Client: Which surface of the target does this binder cover?

Consultant: It covers a patch of large ribosomal subunit protein uL11 from Desulfitobacterium hafniense, running from a proline-rich loop across a short glycine-containing helix and a turn into the next helix. An arginine on a nearby strand marks the edge.

Client: The binder is a 66-residue minibinder, and these are the sequences.

Target: MAKKVVGLVKLAINAGKANPAPPVGPALGQHGVNIMAFCKEYNERTKDQAGLIIPVEITVYEDRSFTFITKTPPASILLKKAANINSGSSEPNRKKVAQVSKTKVREIAETKMKDLNAASVEAAMSMVEGTARSMGITIVEG

Starting design: SREARRQRAMYEVAKRELAELQPEPEMERYFLRLLERVRTARSREELERVFVELFSRMLEYDLARQ

The predicted pose of the binder on its target:
């Protein structure tokens, strides 16, 4: 049964915390998507990822049914957490403003592999390192 | 218009989900009042505010009776 796609909704939602508040409710409502069903299913599927903001792509079909896929958070968000460069915590800077180890870069790259079109973990690491450098994050060995 | 079509779509989804919720009569009357405000909202700002209020109340009600 091939259903015709009539809409695509892209959102970023705190894991486990989808609810009718903006932007979720109005975005889904204007596409006729069952809001309570989506919130329940999204929250169940993301309950293990508390603390993360999870991108979601919701496909809306002509019969008003939906499917969705979740993506890993953007590399910039993962790097910020790894480097601990939140504005409120940067006061006691020991060496540099922000640093991330190559080991941590590999962990982020492996997490991102399902969303990246990279041919290998090494290629994914290069992409993550590029993002880190653009953010001013220094990459260190170890 | 696009705005009118958007408002109608939001109204129809709210109406459907309210019917599926099957609330007790006094709560149904309350939700129906909010639903009517979705239908009759005169600005995008009002439409979104009332829509969010309706769904937040429906979710709270559904969870409380579990």
């Amino acid at each position: 049964m091939a259903k015709k796609v009539v809409g695509l909704v892209k959102l970023a939602i705190n894991a486990g915390k989808a609810n009718p508040a903006p932007p979720v409710g109005p975005a889904l409502g204007q596409h006729g998507v069952n809001i309570m069903a989506f919130c329940k299913e999204y929250n169940e599927r993301t309950k293990d990822q508390a603390g993360l903001i999870i991108p979601v792509e919701i496909t809306v079909y002509e019969d008003r049914s939906f499917t969705f896929i979740t993506k890993t958070p953007p590399a910039s968000i993962l790097l910020k957490k790894a480097a601990n460069i939140n504005s409120g915590s940067s006061e006691p800077n020991r060496k540099k403003v922000a640093q991330v180890s190559k080991t941590k870069v590999r962990e982020i790259a492996e997490t991102k592999m399902k969303d990246l079109n990279a041919a290998s973990v090494e290629a994914a690491m290069s992409m993550v390192e590029g993002t880190a450098r653009s953010m001013g994050i220094t990459i260190v060995e170890g | 218009s696009r705005e009118a079509r958007r408002q109608r779509a939001m109204y129809e989804v709210a109406k459907r989900e309210l019917a599926e919720l099957q609330p007790e009569p006094e709560m149904e009357r309350y939700f129906l009042r909010l639903l009517e405000r979705v239908r009759t909202a005169r600005s995008r700002e009002e439409l979104e505010r009332v829509f969010v209020e309706l769904f937040s109340r429906m979710l709270e009600y559904d969870l409380a009776r579990q």

How should I read the comparisons?

Consultant: Every gain, loss or lack of change is a computed estimate, as is every structure, and none is a measurement. Each mutant is compared with the template, meaning the best design so far. Edits are always in the binder, which meets the target with helices 1 and 3.

Client: The first mutant has R to E at position 16, in helix 1, and M to I at position 58, in helix 3. The arginine lies against the target's like-charged R64, and the methionine against its M36. What happens?

Consultant: Predicted affinity is about unchanged, so the template stays. The glutamate forms a salt bridge with target R64, while the isoleucine hardly reaches M36. A better charge match may be offset by poorer packing.

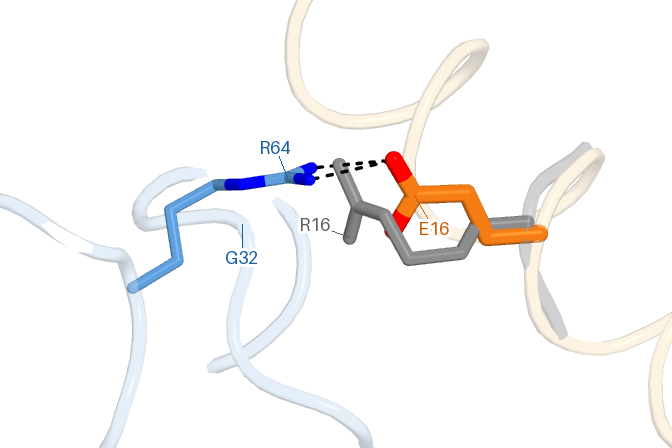
R to E at position 16 near target G32 and R64, with the old side chain gray, the new one orange and target residues blue. These views use one predicted model apiece and draw its polar contacts as dashes; the text counts only contacts that most of the models share.

Client: What about M to Q at position 10, where helix 1 rests on target P26 and Q30?

Consultant: That probably comes out behind in the prediction. The mutant cannot be placed reliably, so its contacts are unknown. A polar amide may suit the proline ring less well than methionine does.

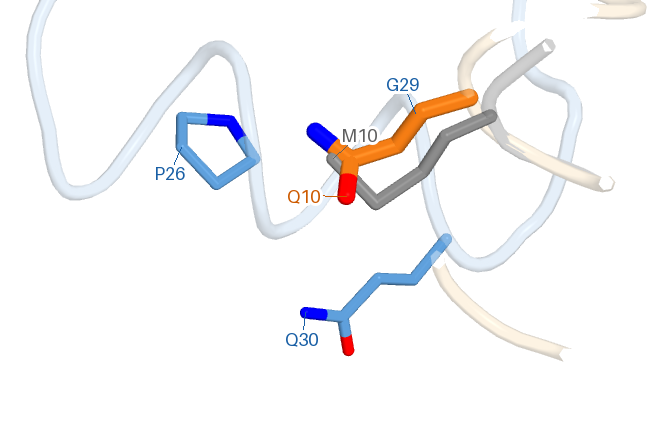
M to Q at position 10, with target P26, G29 and Q30.

Client: And V to S at position 13? This helix 1 valine covers target G29 and G32.

Consultant: On this template it is predicted to be harmless, with no gain to carry forward. No dependable bound arrangement emerges, so contacts cannot explain the result.

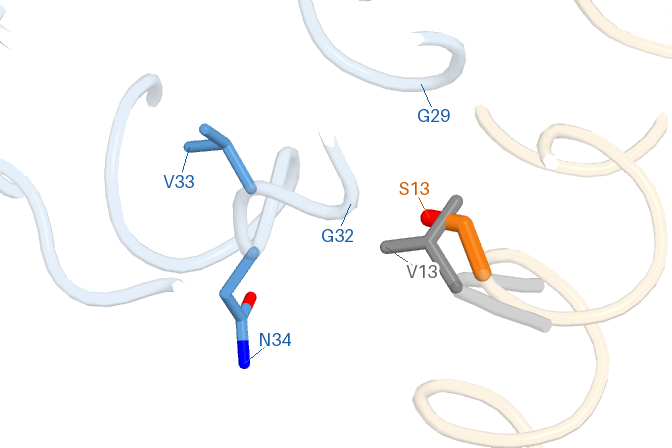
V to S at position 13, with target G29, G32, V33 and N34.

Client: In helix 3, take S to T at position 56 with L to F at position 59. The serine grazes target P20, and the leucine leans on target M36.

Consultant: Predicted affinity rises, and this mutant becomes the template. The threonine only brushes target P20 and A21, but the phenylalanine spreads across N19, P20, M36 and C39. Binder E17 also gains contact with target M36. The ring plausibly fills the space between loop and helix, though the pair does not separate the two edits.

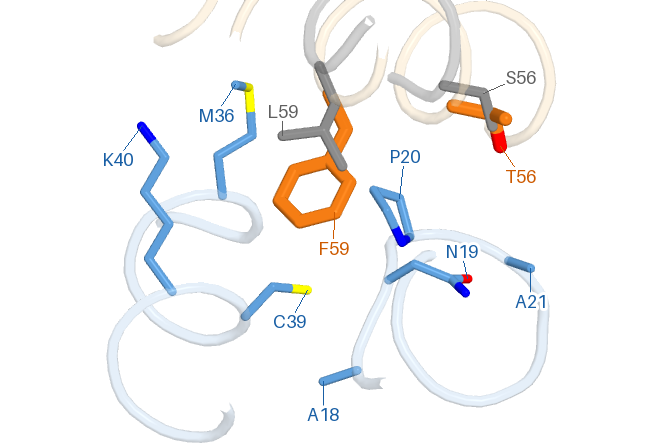
L to F at position 59 and S to T at position 56, with target N19, P20, A21, M36 and C39.

Client: How does V to S at position 13 fare on this template, with the valine beside target G32?

Consultant: Here it is computed to be unfavorable. Serine scarcely meets target G32 and V33. Binder R16 gains contact with target R64, but binder R6 loses its hydrogen bond to target Q30, and binder E17 its packing against target I35 and M36. Valine may help seat helix 1 in this background.

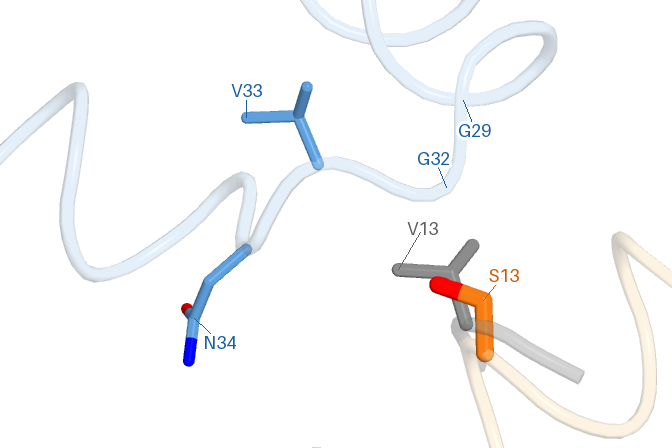
V to S at position 13, beside target G29, G32, V33 and N34.

Client: Suppose helix 3 takes F to Y at position 51 and F to M at position 55. The first ring contacts target G25, G29 and I35, and the second P20, I35 and M36.

Consultant: The pair comes out behind in the prediction. The binder shifts, with the tyrosine touching target I35 and hydrogen bonding to the backbone of V33, and the methionine lying along N34, I35 and M36. Binder V13 and E17 lose packing against target G32 and N34, respectively. Either edit could be responsible.

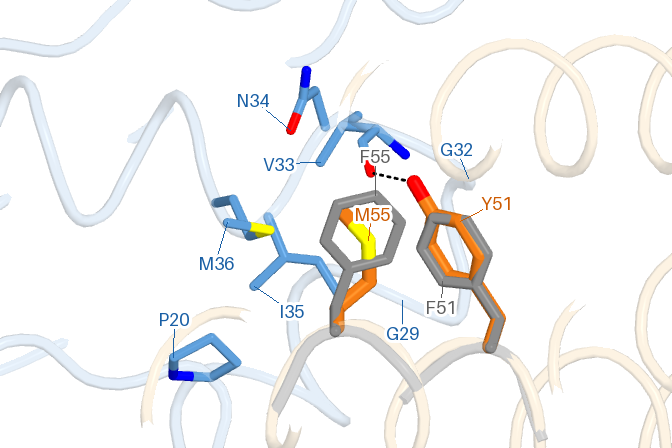
F to Y at position 51 and F to M at position 55 near target V33, N34, I35 and M36, with the old binder laid onto the new pose.

Client: What of E to M at position 17? From helix 1, the glutamate touches target N34, I35 and M36 and hydrogen bonds to the backbone of I35 and M36.

Consultant: Predicted affinity falls sharply, and the binder has no trustworthy placement. The carboxylate probably caps the exposed backbone NH groups at the start of the target helix, which methionine cannot do.

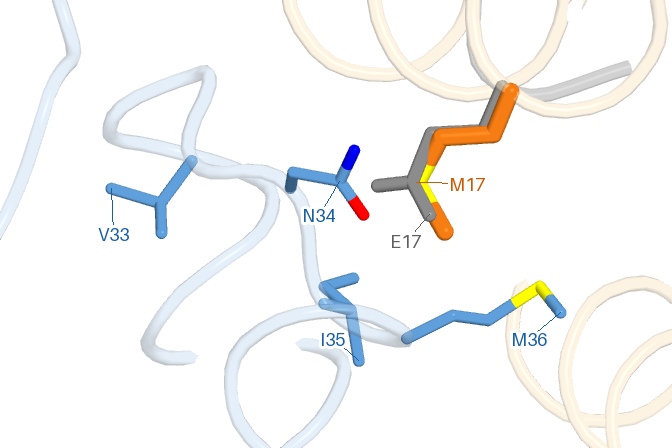
E to M at position 17, with target V33, N34, I35 and M36.

Client: And F to Y at position 51 alone, replacing the ring that sits on target G25, G29 and I35?

Consultant: It comes out far ahead in the prediction and becomes the template. The binder shifts, and the tyrosine contacts target G29, G32, V33 and I35 while hydrogen bonding to the backbone of G32 and V33. Binder V13 moves from target G32 to N34, binder M10 reaches G32, and binder R6 now bonds to the backbone of target Q30, although binder E17 loses its bond to target I35. The hydroxyl seems to anchor the ring on the turn's exposed backbone. This also implicates the methionine at position 55 in the earlier pair's setback.

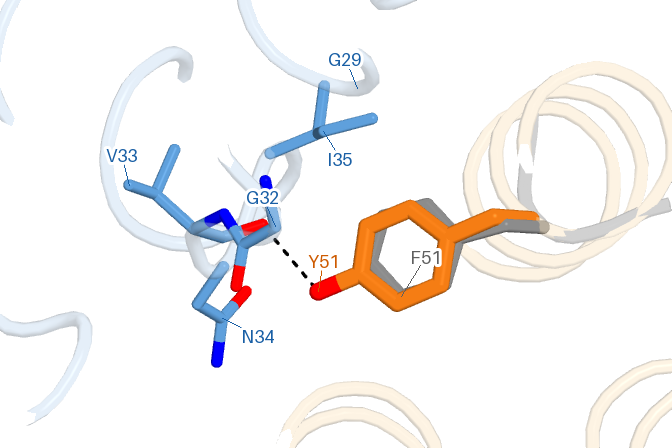
F to Y at position 51 near target G29, G32, V33 and I35, with the old binder laid onto the new pose.

Client: What does A to D at position 9 do? That helix 1 alanine only skims target R64.

Consultant: It is predicted to be slightly helpful and joins the template. The aspartate rests against target R64 and forms a salt bridge with it. The gain may be small because water competes for charges at the edge of an interface.

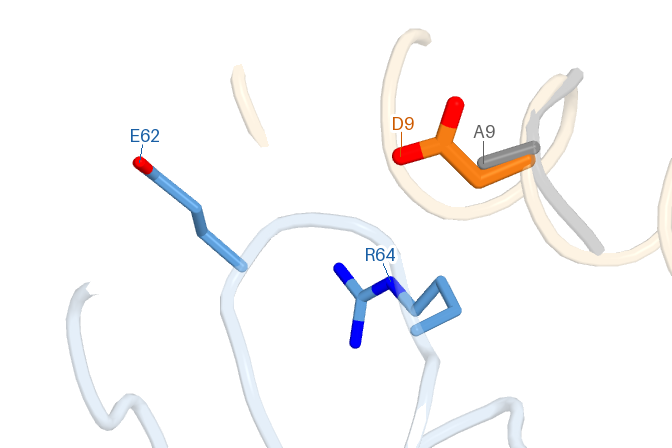
A to D at position 9, with target E62 and R64.

Client: How about F to M at position 55 by itself? The ring now lies over target N34, I35 and M36.

Consultant: That is computed to be strongly unfavorable, and the bound arrangement is uncertain. A flexible chain probably cannot replace the broad, rigid face that phenylalanine offers this patch.

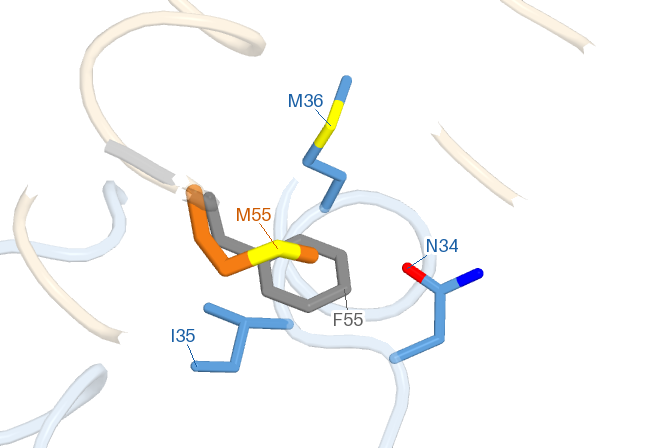
F to M at position 55, with target N34, I35 and M36.

Client: With the valine now against target N34, what comes of V to S at position 13?

Consultant: Predicted affinity falls steeply. Serine makes only glancing contact with target V33 and N34. Binder E17 gains a salt bridge to target K40 but stops packing against N34. The same edit has gone from neutral to harmful to very harmful in the predictions, which suggests that valine's value depends on the interface around it.

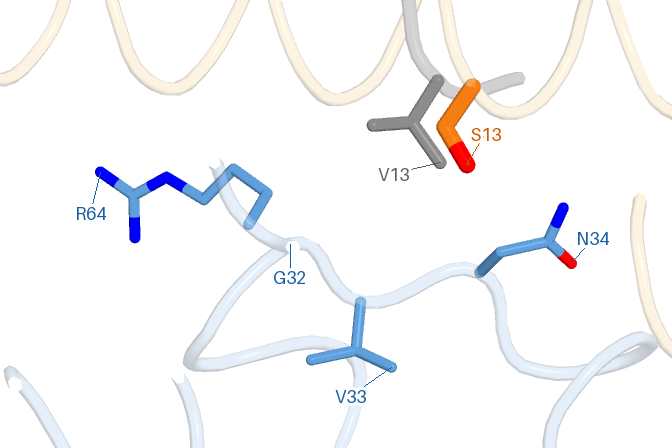
V to S at position 13, with target G32, V33, N34 and R64.

Client: Consider F to M at position 59, where the ring meets target N19, P20 and C39.

Consultant: This mutant comes out behind in the prediction. Methionine keeps target P20 and C39 and reaches M36, but gives up N19. Being nonpolar appears insufficient here, and the ring's breadth against the loop probably matters.

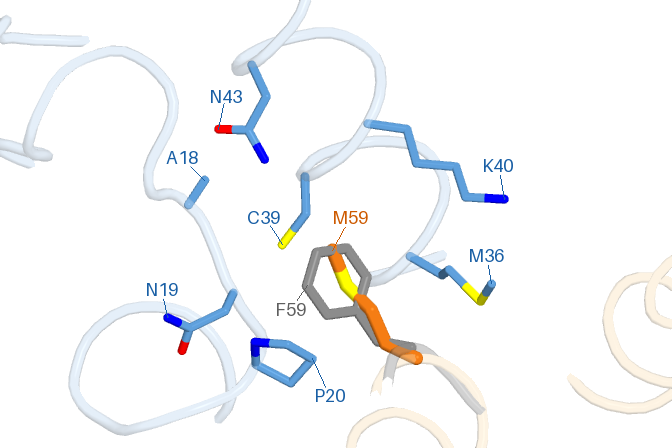
F to M at position 59, with target N19, P20, M36 and C39.

Client: What if Y to A at position 51 comes with F to L at position 59? The tyrosine contacts target G29, G32 and I35 and bonds to the turn's backbone, while the phenylalanine covers N19, P20 and C39.

Consultant: Together they are predicted to be very harmful, leaving no reliable picture of the complex. Losing both rings presumably strips away packing and hydrogen bonds, but each edit's share is unknown.

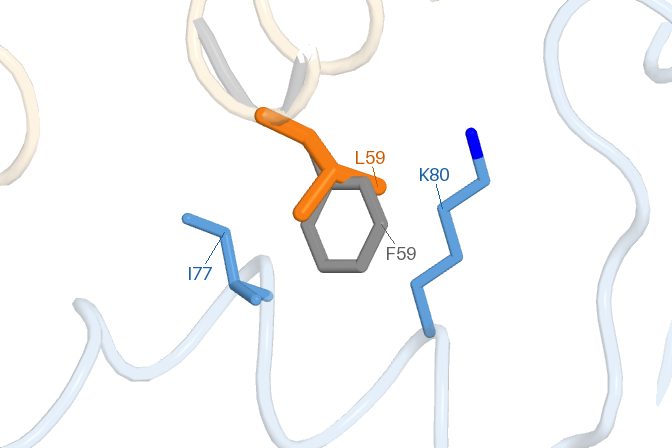
F to L at position 59, with target I77 and K80 and the old binder laid onto the new pose.

Client: And V to N at position 13, in place of the valine next to target N34?

Consultant: It comes out far behind in the prediction. Asparagine touches target G32 and hydrogen bonds to the backbone of V33, and binder E17 regains its bond to target I35. However, binder D9 loses its salt bridge with target R64. Accommodating a polar group here may unsettle helix 1, so a new hydrogen bond need not mean a net gain.

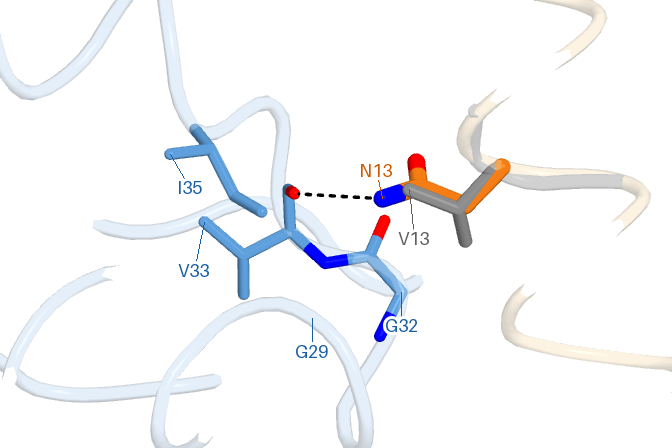
V to N at position 13 near target G29, G32, V33 and I35, with the old binder laid onto the new pose.

Client: Another mutant pairs R to H at position 5 with Y to F at position 51. The helix 1 arginine has no lasting target contact, and the tyrosine bonds to the backbone of target G32 and V33.

Consultant: Predicted affinity falls a long way. Histidine just grazes target R64, while phenylalanine settles on G25, G29 and I35 without those hydrogen bonds. Given the earlier gain from tyrosine alone, the missing hydroxyl is the likelier cause, although the histidine may contribute.

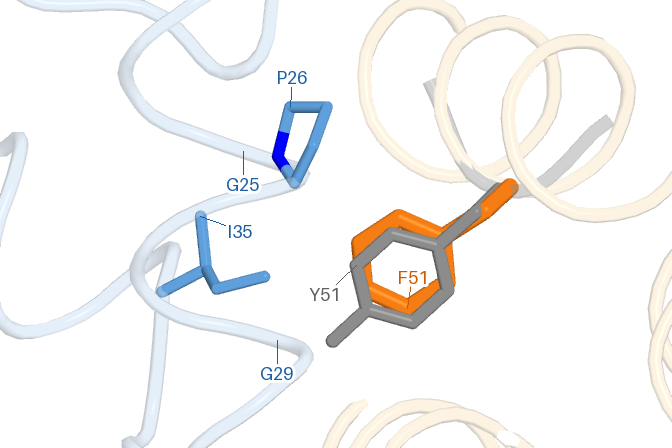
Y to F at position 51 near target G25, P26, G29 and I35, with the old binder laid onto the new pose.

Client: What about Y to I at position 51 with F to Q at position 59? These replace the ring at the target's G32 turn and the ring over its N19, P20 and C39.

Consultant: The combination is computed to be highly unfavorable, and no clear binding position emerges. Isoleucine has no hydroxyl to offer the turn, and glutamine is polar where a nonpolar ring sat, so either or both could account for it.

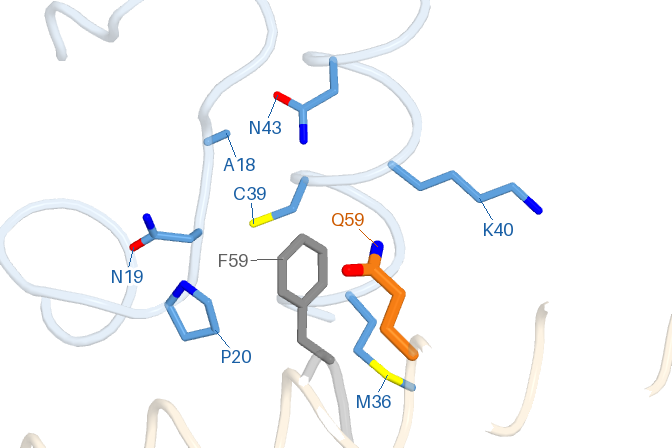
F to Q at position 59, with target N19, P20, M36 and C39.

Client: And Y to H at position 51, exchanging the tyrosine bonded to target G32 and V33 for another ring that can hydrogen bond?

Consultant: It is predicted to be severely harmful. The placement is too uncertain to read contacts from, but histidine is shorter and may be unable to reach the backbone while covering target I35.

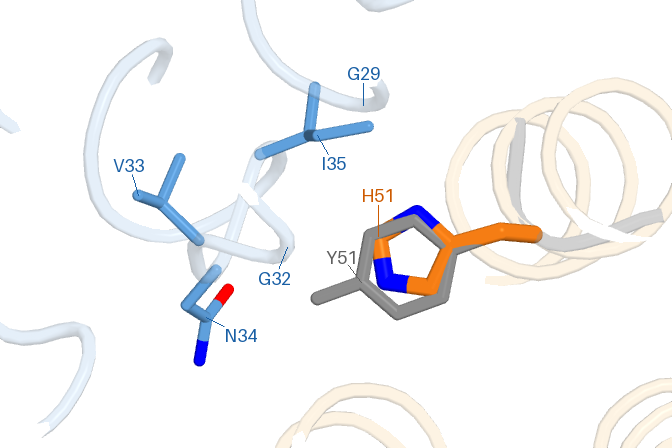
Y to H at position 51, with target G29, G32, V33 and I35.

Client: What follows from F to R at position 55, where the ring rests on target N34, I35 and M36?

Consultant: Predicted affinity falls heavily, with no settled arrangement on the target. Burying a charge against isoleucine and methionine is probably costly. Since uncharged methionine also fares badly at this position, the ring's shape seems important too.

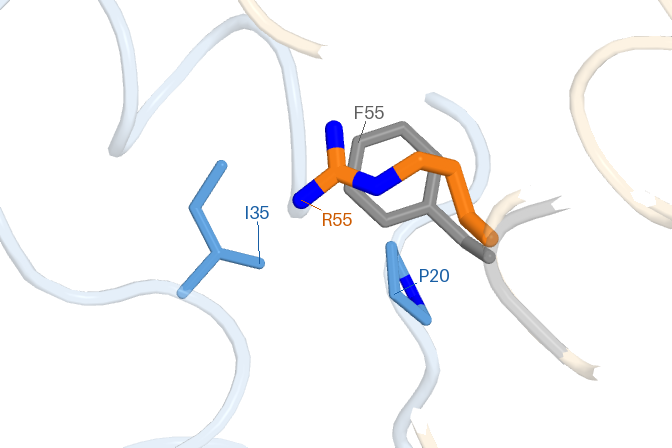
F to R at position 55 near target P20 and I35, with the old binder laid onto the new pose.

Client: How does R to H at position 44 fare? This helix 3 arginine has only a faint contact with target Q30.

Consultant: It comes out behind in the prediction. Histidine makes no persistent target contact, while binder R6 gains packing against target R64 and binder E17 loses it against target N34. These small changes do not clearly explain the result.

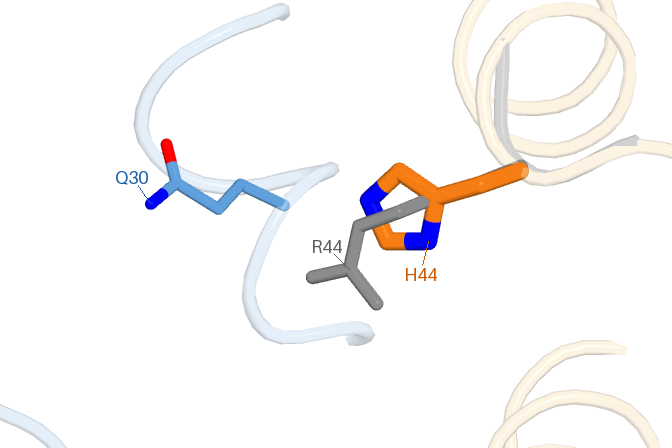
R to H at position 44, with target Q30.

Client: Which design is best overall?

Consultant: It is the template carrying A to D at position 9, F to Y at position 51, S to T at position 56 and L to F at position 59. It comes out far ahead of the starting design in the prediction, and its interface is modelled with confidence.

Its sequence is: SREARRQRDMYEVAKRELAELQPEPEMERYFLRLLERVRTARSREELERVYVELFTRMFEYDLARQ

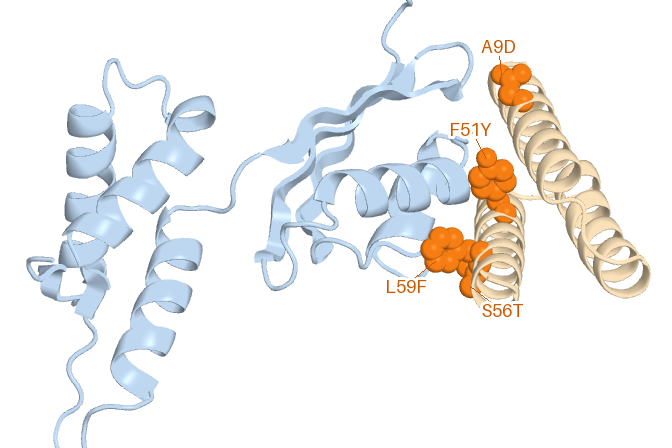
The whole final complex, with the target pale blue, the binder pale orange and the side chains that differ from the start as orange spheres.

Client: So what does this target want from a binder?

Consultant: The predictions favor a row of aromatic side chains on helix 3. Tyrosine at position 51 hydrogen bonds to the backbone of target G32 and V33, and gives the clearest gain from a single edit. Phenylalanine at position 55 covers target N34, I35 and M36, and phenylalanine at position 59 spans N19, P20 and C39. The threonine at position 56 is carried along with no separate evidence of benefit.

On helix 1, they favor a compact, nonpolar valine at position 13 against target N34, glutamate at position 17 hydrogen bonding to that same asparagine, and, more mildly, aspartate at position 9 opposite target R64. Methionine at position 10 is probably worth keeping. Binder D62 also pairs with target K40, though no mutant tests it.

They disfavor polar replacements at position 13 once the aromatic row is in place, methionine at position 17, histidine at position 44 or 51, and loss of the tyrosine hydroxyl. They also disfavor trading the rings for smaller, more flexible or charged side chains.